# Varying a minibinder against a HIRAN protein

An aspartate projects from a helix of the HIRAN protein of Desulfonatronovibrionaceae, placing a negative charge between two leucines. That helix and the neighbouring strands formed the site for an 87-residue helical minibinder. All structures and binding outcomes described here were computed, and none was measured.

Target sequence: MQRRGFISMLGAYFGALVFGGKLPEAKARVIPKPVSLFQCHVAGFPYYQGPKIFSDLQSGQKLKLLREPNNPYDSKAIAVFTSNGHKLGYVPRTHNPLPADLMDNGHKLTASLSSVSPDMGEYSCLEMGVFVVSGGWQVL

Starting binder: SLIEELIRAVQRGDRRRARRLARRLLRMIANDPEIRRRAERAAESDGNRSMRLVLQILLQVLDQNGGEVTDRTVDNALEVLEAVLGQ

Computed backbone of the complex, before any changes:
């Protein structure tokens, strides 16, 4: 329903950081607004680098998505990484057609861990949210 | 078609019309299994890319809202459609 104020908090703090040096008062800043597409598990988690760093994974953590259009097993493949470059797995085949199409058409997607649940077993222990960034940066 | 009308409404910024059209399409998909199956097939076809994307979005949003068409379902669909088609 109502997202926690993560995006609002970033917007406020980002504005304050810019002002600390030099604030362009005449310009309105457009903060990218992520729009939720879906939530899903991270597919293939046990087969990549996630188990080695499991204790370091945290809910809310930013993830990187990498489109793999030449993946020989799935032309819609999207790999999932931590910000530090550890491969966690893939967006599941059940969810990847839309985000793959969007990425192939130049839309920017973001992701974040929504839960880390060791009790759910090694195949379902990570849930993530996948978002499309609305409009990108627009400065008038 | 209704999908083409929705695309045009979103691209023109006619949010009121886009909302009505999105709600209608979501309800058709949610309430009729044959319409759902046809939408799924069309969302994976080689047809018009914009129509395919709209169907993919409506199906994804509907499923993320538990198959229910509430105001939140419709608002979520509009937010995604505006992000994708509004540029």
């Amino acid at each position: 329903m109502q997202r926690r104020g993560f995006i609002s908090m970033l917007g406020a703090y980002f504005g304050a950081l810019v002002f600390g040096g030099k604030l362009p008062e005449a310009k309105a800043r457009v903060i990218p607004k992520p729009v939720s597409l879906f939530q899903c598990h991270v597919a293939g988690f046990p087969y990549y680098q996630g188990p080695k760093i499991f204790s370091d994974l945290q809910s809310g953590q930013k993830l990187k998505l990498l489109r793999e259009p030449n993946n020989p097993y799935d032309s819609k493949a999207i790999a999932v990484f931590t910000s530090n470059g550890h491969k966690l797995g893939y967006v599941p085949r059940t969810h990847n057609p839309l985000p793959a199409d969007l990425m192939d058409n130049g839309h920017k997607l973001t992701a974040s861990l929504s839960s880390v649940s060791p009790d759910m077993g090694e195949y379902s222990c990570l849930e993530m949210g996948v978002f499309v960034v609305s409009g990108g940066w627009q400065v008038l | 078609s209704l999908i083409e009308e929705l695309i045009r409404a979103v691209q023109r910024g006619d949010r009121r019309r886009a909302r009505r059209l999105a709600r209608r399409l979501l309800r058709m998909i949610a309430n009729d299994p044959e319409i759902r199956r046809r939408a799924e097939r069309a969302a994976e076809s080689d047809g018009n890319r914009s129509m395919r994307l709209v169907l993919q979005i409506l199906l994804q949003v509907l499923d993320q809202n538990g198959g229910e068409v509430t105001d939140r379902t419709v608002d979520n669909a509009l937010e995604v459609l505006e992000a994708v088609l509004g540029q």

In the starting model, binder helix 4 lay along the aspartate, Asp101, and its neighbour Leu98, reaching as far as target Phe38. Helix 5 met target Val35, Leu37 and Leu102. Each variant was made from, and compared with, the best design up to that point, called the reference.

## Val80Trp

Binder Val80, in helix 5, rested against target Leu37. When Val80Trp was applied, binding was predicted to weaken greatly. No reliable bound arrangement emerged, perhaps because the large indole ring could not fit between the helix and the target strand. Valine was retained.

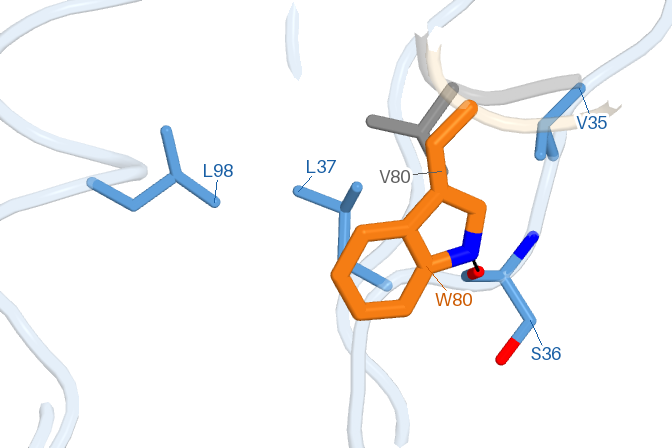
Val80Trp is shown with the old side chain in gray, the new one in orange, and target Val35, Ser36, Leu37 and Leu98 in blue. Only one of the repeated predictions is pictured each time, with dashes for its possible hydrogen bonds; a bond that most other predictions lack is treated as absent in the text.

## Arg72Asn

Arg72, also in helix 5, made no steady contact with the target. The sequence containing Arg72Asn was predicted to bind about as tightly as the reference, which stayed in place. Asparagine found no lasting partner either. The binder shifted and its Leu53 lost contact with target Asp101, apparently at little cost.

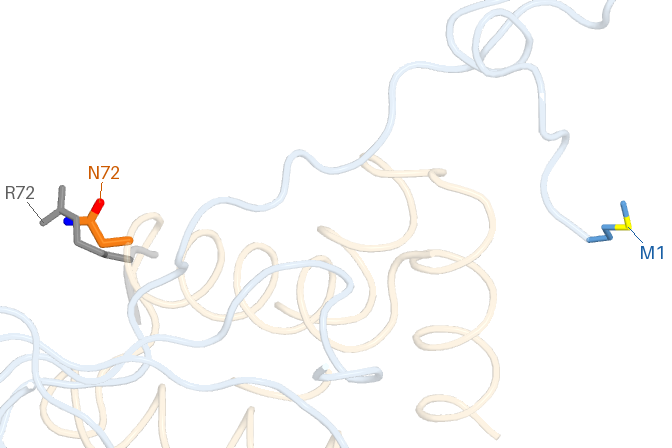
Arg72Asn is shown with target Met1.

## Gln64Ile

In helix 4, Gln64 lay against target Phe38 and hydrogen-bonded to the backbone of target Gln39. Introducing Gln64Ile sharply lowered the predicted affinity, and the change was dropped. Isoleucine still touched Phe38, but a hydrocarbon side chain cannot form a hydrogen bond. The binder shifted and its Ala83 left target Ser134, suggesting that the bond had helped hold it in register.

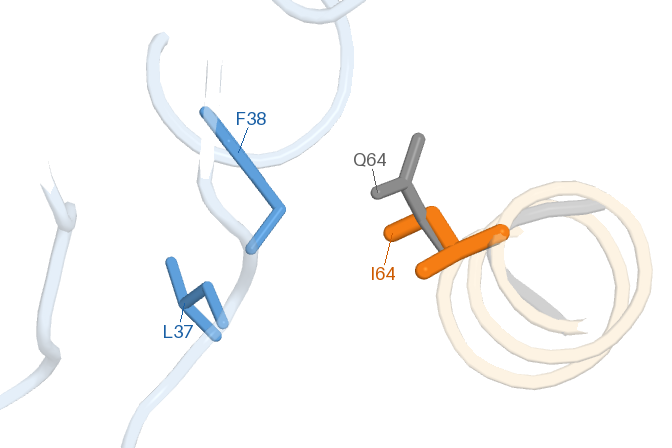
Gln64Ile is shown with target Leu37 and Phe38, the old binder superimposed on the new pose.

## Gln87Asn

The binder's terminal Gln87 touched target Gly135 and hydrogen-bonded to target Gln138. With Gln87Asn, binding was expected to remain much the same, so glutamine stayed. The shorter asparagine held neither contact, while binder Leu53 exchanged target Asp101 for Leu102. Chain ends are often mobile, which may explain why the lost contacts mattered so little.

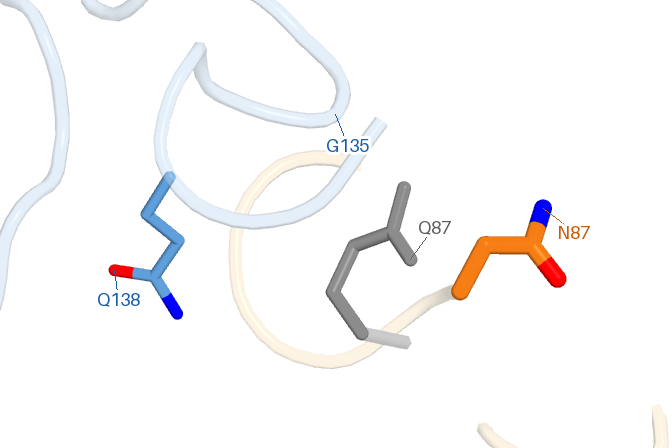
Gln87Asn is shown with target Gly135 and Gln138.

## Arg72Ile

This change put a branched hydrophobic residue in place of binder Arg72, which had no regular partner on the target. The sequence containing Arg72Ile bound with essentially unchanged tightness in the model and was not adopted. Isoleucine also stayed out of the interface, presumably having no target surface to bury itself against.

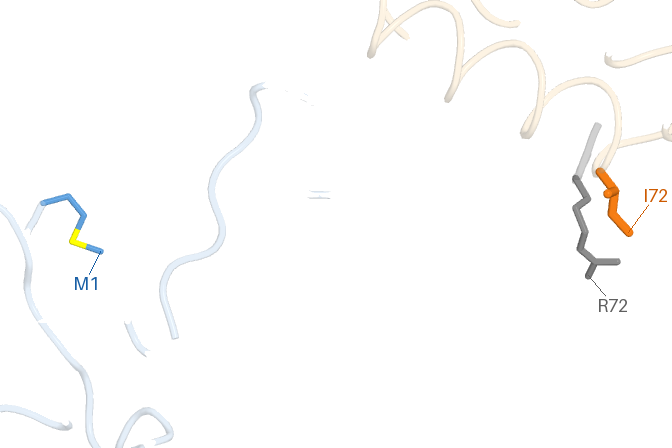
Arg72Ile is shown with target Met1.

## Arg72Val

The same unengaged arginine was replaced by the smaller valine. Introducing Arg72Val kept the predicted affinity about level, and the reference stood. Valine formed no stable contact. The three replacements together suggested that neither charge nor size at binder position 72 had much bearing on the interface.

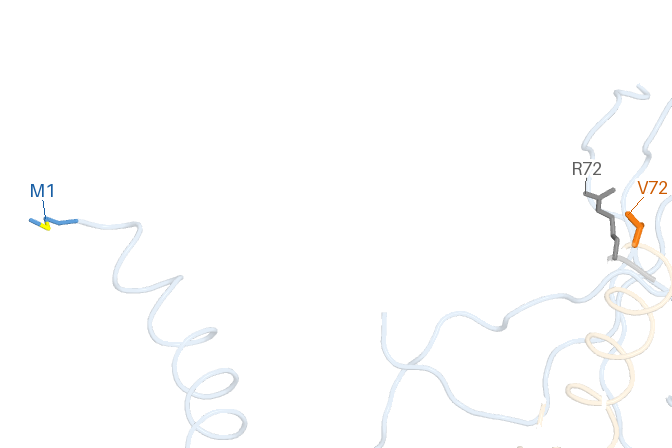
Arg72Val is shown with target Met1.

## Gln60Trp

Binder Gln60, in helix 4, touched both target Phe38 and Leu98. When Gln60Trp was applied, predicted binding became far weaker, and glutamine was kept. Tryptophan held both contacts and added target Leu37, while binder Leu53 reached target Asn105 and binder Gln56 moved from Leu98 to Asp101. However, binder Gln64 lost both Phe38 and its hydrogen bond to the Gln39 backbone. The bulky ring probably displaced interactions worth more than those it created.

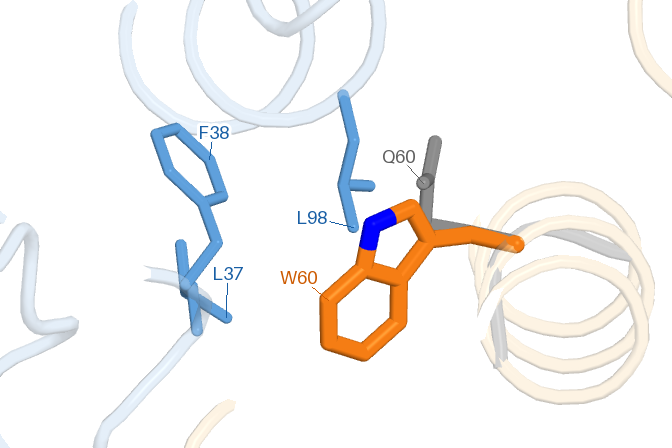
Gln60Trp is shown with target Leu37, Phe38 and Leu98, the old binder superimposed on the new pose.

## Gln56Arg

Gln56, in helix 4, leaned on target Leu98. The sequence containing Gln56Arg was predicted to bind more tightly and became the reference.

Arginine extended across target Pro97, Leu98 and Asp101 and formed a salt bridge with the aspartate. Its long aliphatic stem and charged tip probably suited a patch where nonpolar surface adjoins an acid. It also approached the positive charge of target Lys76, but that lysine gained a salt bridge with binder Glu44, which may have offset the repulsion.

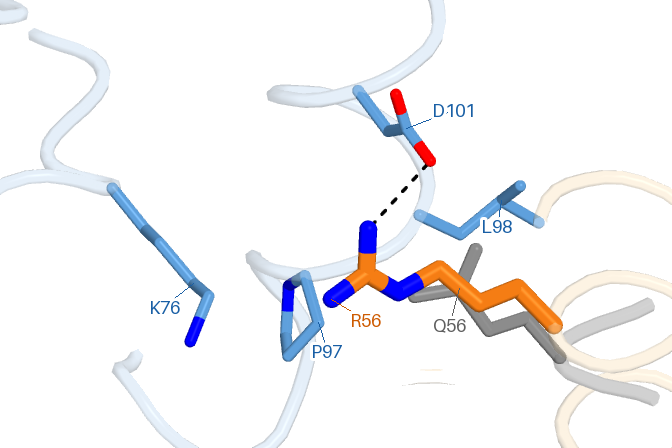
Gln56Arg is shown with target Lys76, Pro97, Leu98 and Asp101.

## Arg52Glu

One helical turn away, binder Arg52 also formed a salt bridge with target Asp101. Introducing Arg52Glu greatly lowered the computed affinity, so arginine remained. Glutamate made no lasting contact, binder Leu53 lost Asp101, and binder Arg56 lost target Pro97. Reversing the charge likely turned attraction into repulsion and loosened the neighbouring packing.

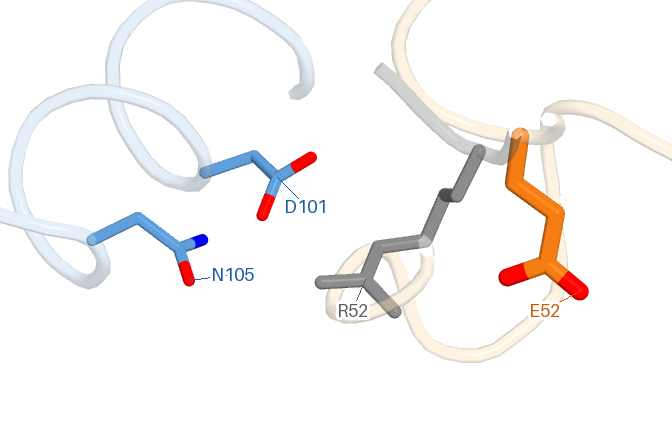
Arg52Glu is shown with target Asp101 and Asn105.

## Arg56Tyr

Tyrosine replaced binder Arg56, which covered target Pro97 and Leu98 and paired with Asp101. With Arg56Tyr, binding was expected to weaken severely, and the change was discarded. The ring kept Pro97 and Leu98 but not the aspartate, and binder Val84 lost target His107. Although binder Arg49 gained a salt bridge with Asp101, this apparently could not compensate.

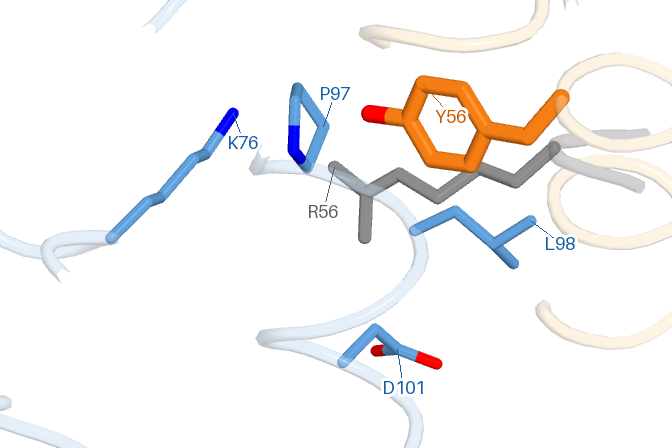
Arg56Tyr is shown with target Lys76, Pro97, Leu98 and Asp101.

## Gln60His

Histidine took the place of binder Gln60 against target Phe38 and Leu98. The sequence containing Gln60His was predicted to bind more loosely and was set aside. Histidine kept both contacts and hydrogen-bonded to the backbone of target Leu37, while binder Leu53 gained target Asn105. These contacts did not explain the decline.

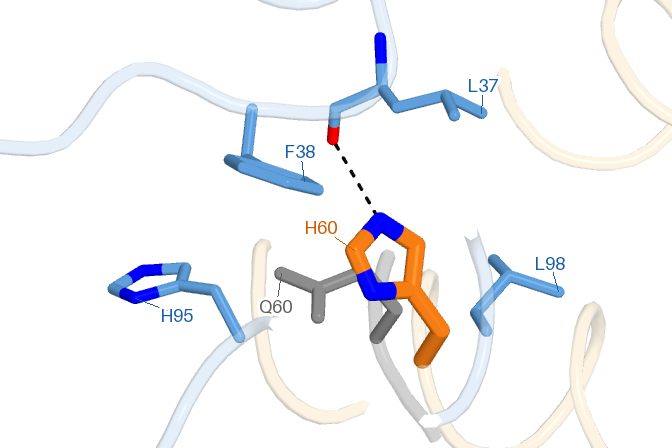
Gln60His is shown with target Leu37, Phe38, His95 and Leu98.

## Val84Ala

Binder Val84, in helix 5, nestled against target Leu102 and His107. Introducing Val84Ala lowered the predicted affinity, and valine stayed. Alanine lost that packing, though its backbone hydrogen-bonded to His107 and binder Arg49 paired with target Asp101. The new polar contacts seemingly did not make up for the nonpolar surface removed.

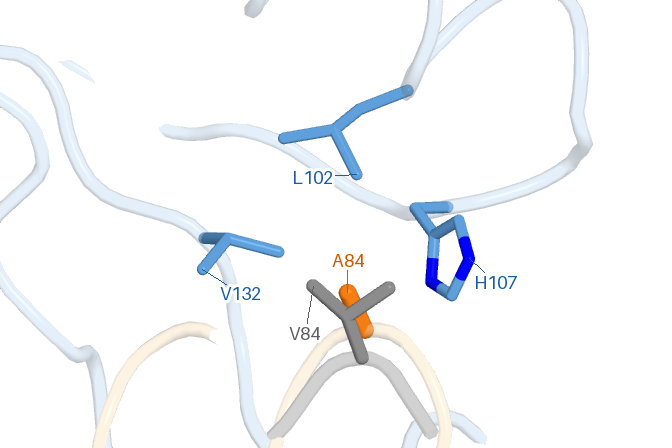
Val84Ala is shown with target Leu102, His107 and Val132.

## Val80Ile

In the reference, binder Val80 touched target Val35 and Leu37. When Val80Ile was applied, modelled binding persisted almost unchanged, and the reference was retained. Isoleucine kept only Leu37, while binder Gln60 gained a hydrogen bond to that residue's backbone. The position appeared to have room for one extra carbon, though not for tryptophan.

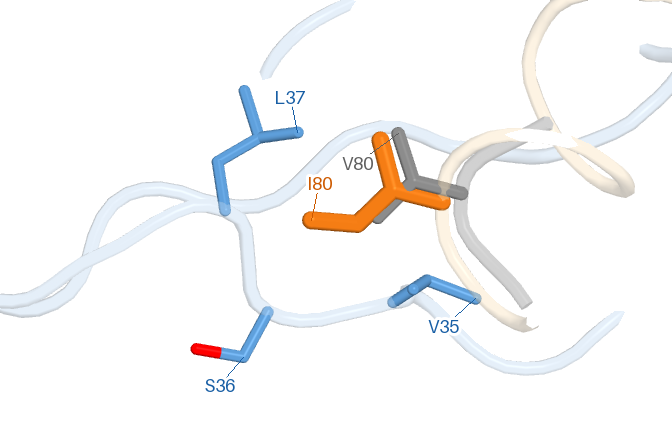
Val80Ile is shown with target Val35, Ser36 and Leu37.

## Arg49Val

Binder Arg49, in helix 4, lay against target Asn105 and hydrogen-bonded to it. The sequence containing Arg49Val was predicted to bind more tightly and became the reference, with Arg56 carried along.

Valine touched Asn105 without the hydrogen bond, and binder Gln64 gained a bond to the backbone of target Leu37. An exposed hydrogen bond competes with water, so a compact side chain may have supplied the useful contact without the cost of immobilising an arginine.

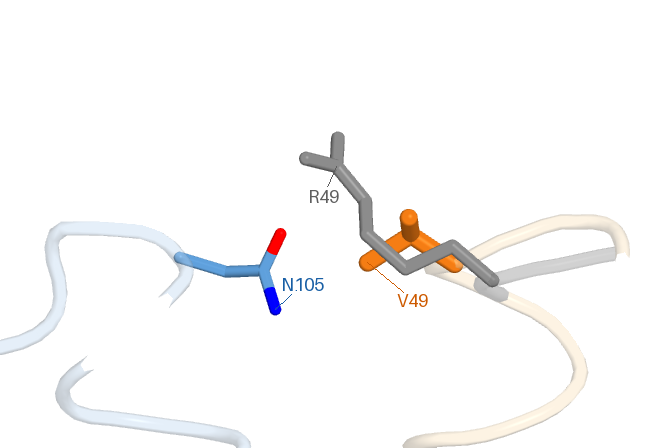
Arg49Val is shown with target Asn105.

## Leu53Ala

Binder Leu53, between Arg52 and Arg56 on helix 4, sat against target Asp101 and Leu102. Introducing Leu53Ala cut the predicted affinity steeply, so leucine was kept. Alanine only grazed target Leu98, Asp101 and Leu102. Binder Arg56 also lost its packing against Asp101, and binder Gln60 its contact with Leu98, suggesting that leucine had both filled space and steadied its neighbours.

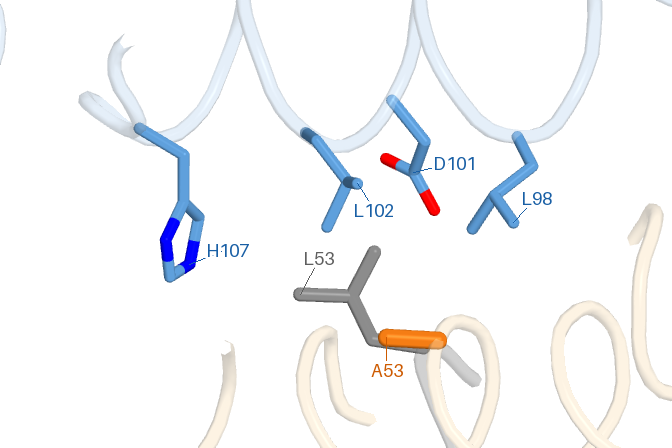
Leu53Ala is shown with target Leu98, Asp101, Leu102 and His107.

## Asp46Glu + Gln64Glu + Asn76His

Binder Asp46, in a loop, and Asn76, in helix 5, had no regular target partners, whereas Gln64 touched target Phe38 and hydrogen-bonded to the Leu37 backbone. When Asp46Glu + Gln64Glu + Asn76His was applied, binding was predicted to strengthen, and all three changes entered the reference.

Glu46 remained unengaged. Glu64 kept Phe38 and bonded to the backbone of target Gln39, His76 bonded to the backbone of target Ser36, and binder Arg52 added packing against target Asp101. Holding the target strand with hydrogen bonds from both helices may have helped, but no change was tested alone, so none could be credited individually.

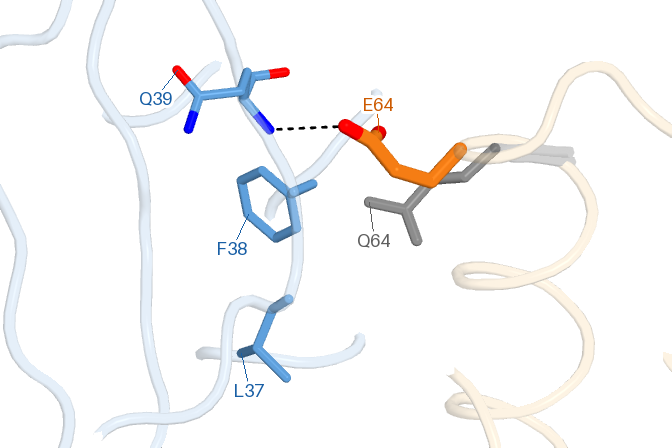
Gln64Glu is shown with target Leu37, Phe38 and Gln39.

## The resulting design

The best design carried Asp46Glu + Arg49Val + Gln56Arg + Gln64Glu + Asn76His. It was predicted to bind far better than the starting binder, with a confidently modelled interface.

Final binder: SLIEELIRAVQRGDRRRARRLARRLLRMIANDPEIRRRAERAAESEGNVSMRLVLRILLQVLDENGGEVTDRTVDHALEVLEAVLGQ

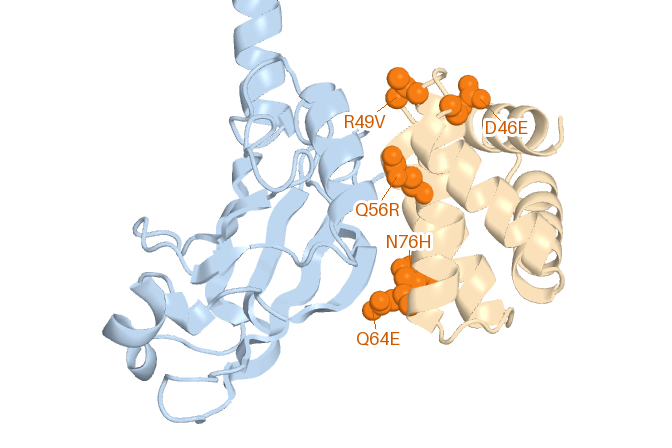
The whole final complex is shown with the target in pale blue, the binder in pale orange, and side chains that differ from the start as orange spheres.

## What the target wants from a binder

The predictions favoured positive charge at binder positions 52 and 56, both paired with target Asp101, with binder Glu44 meeting nearby target Lys76. They also favoured moderately sized nonpolar side chains: Leu53 and Val84 against target Leu102, valine or isoleucine at position 80 against target Leu37, and Val49 beside target Asn105. Along the target strand, the preferred design placed Gln60 against Phe38 and offered the backbone hydrogen-bonding side chains from positions 64 and 76.

The predictions disfavoured an acid at binder position 52, tyrosine at 56, alanine at 53 or 84, tryptophan at 60 or 80, histidine at 60, and isoleucine at 64. The changes tried at positions 72 and 87 made little predicted difference.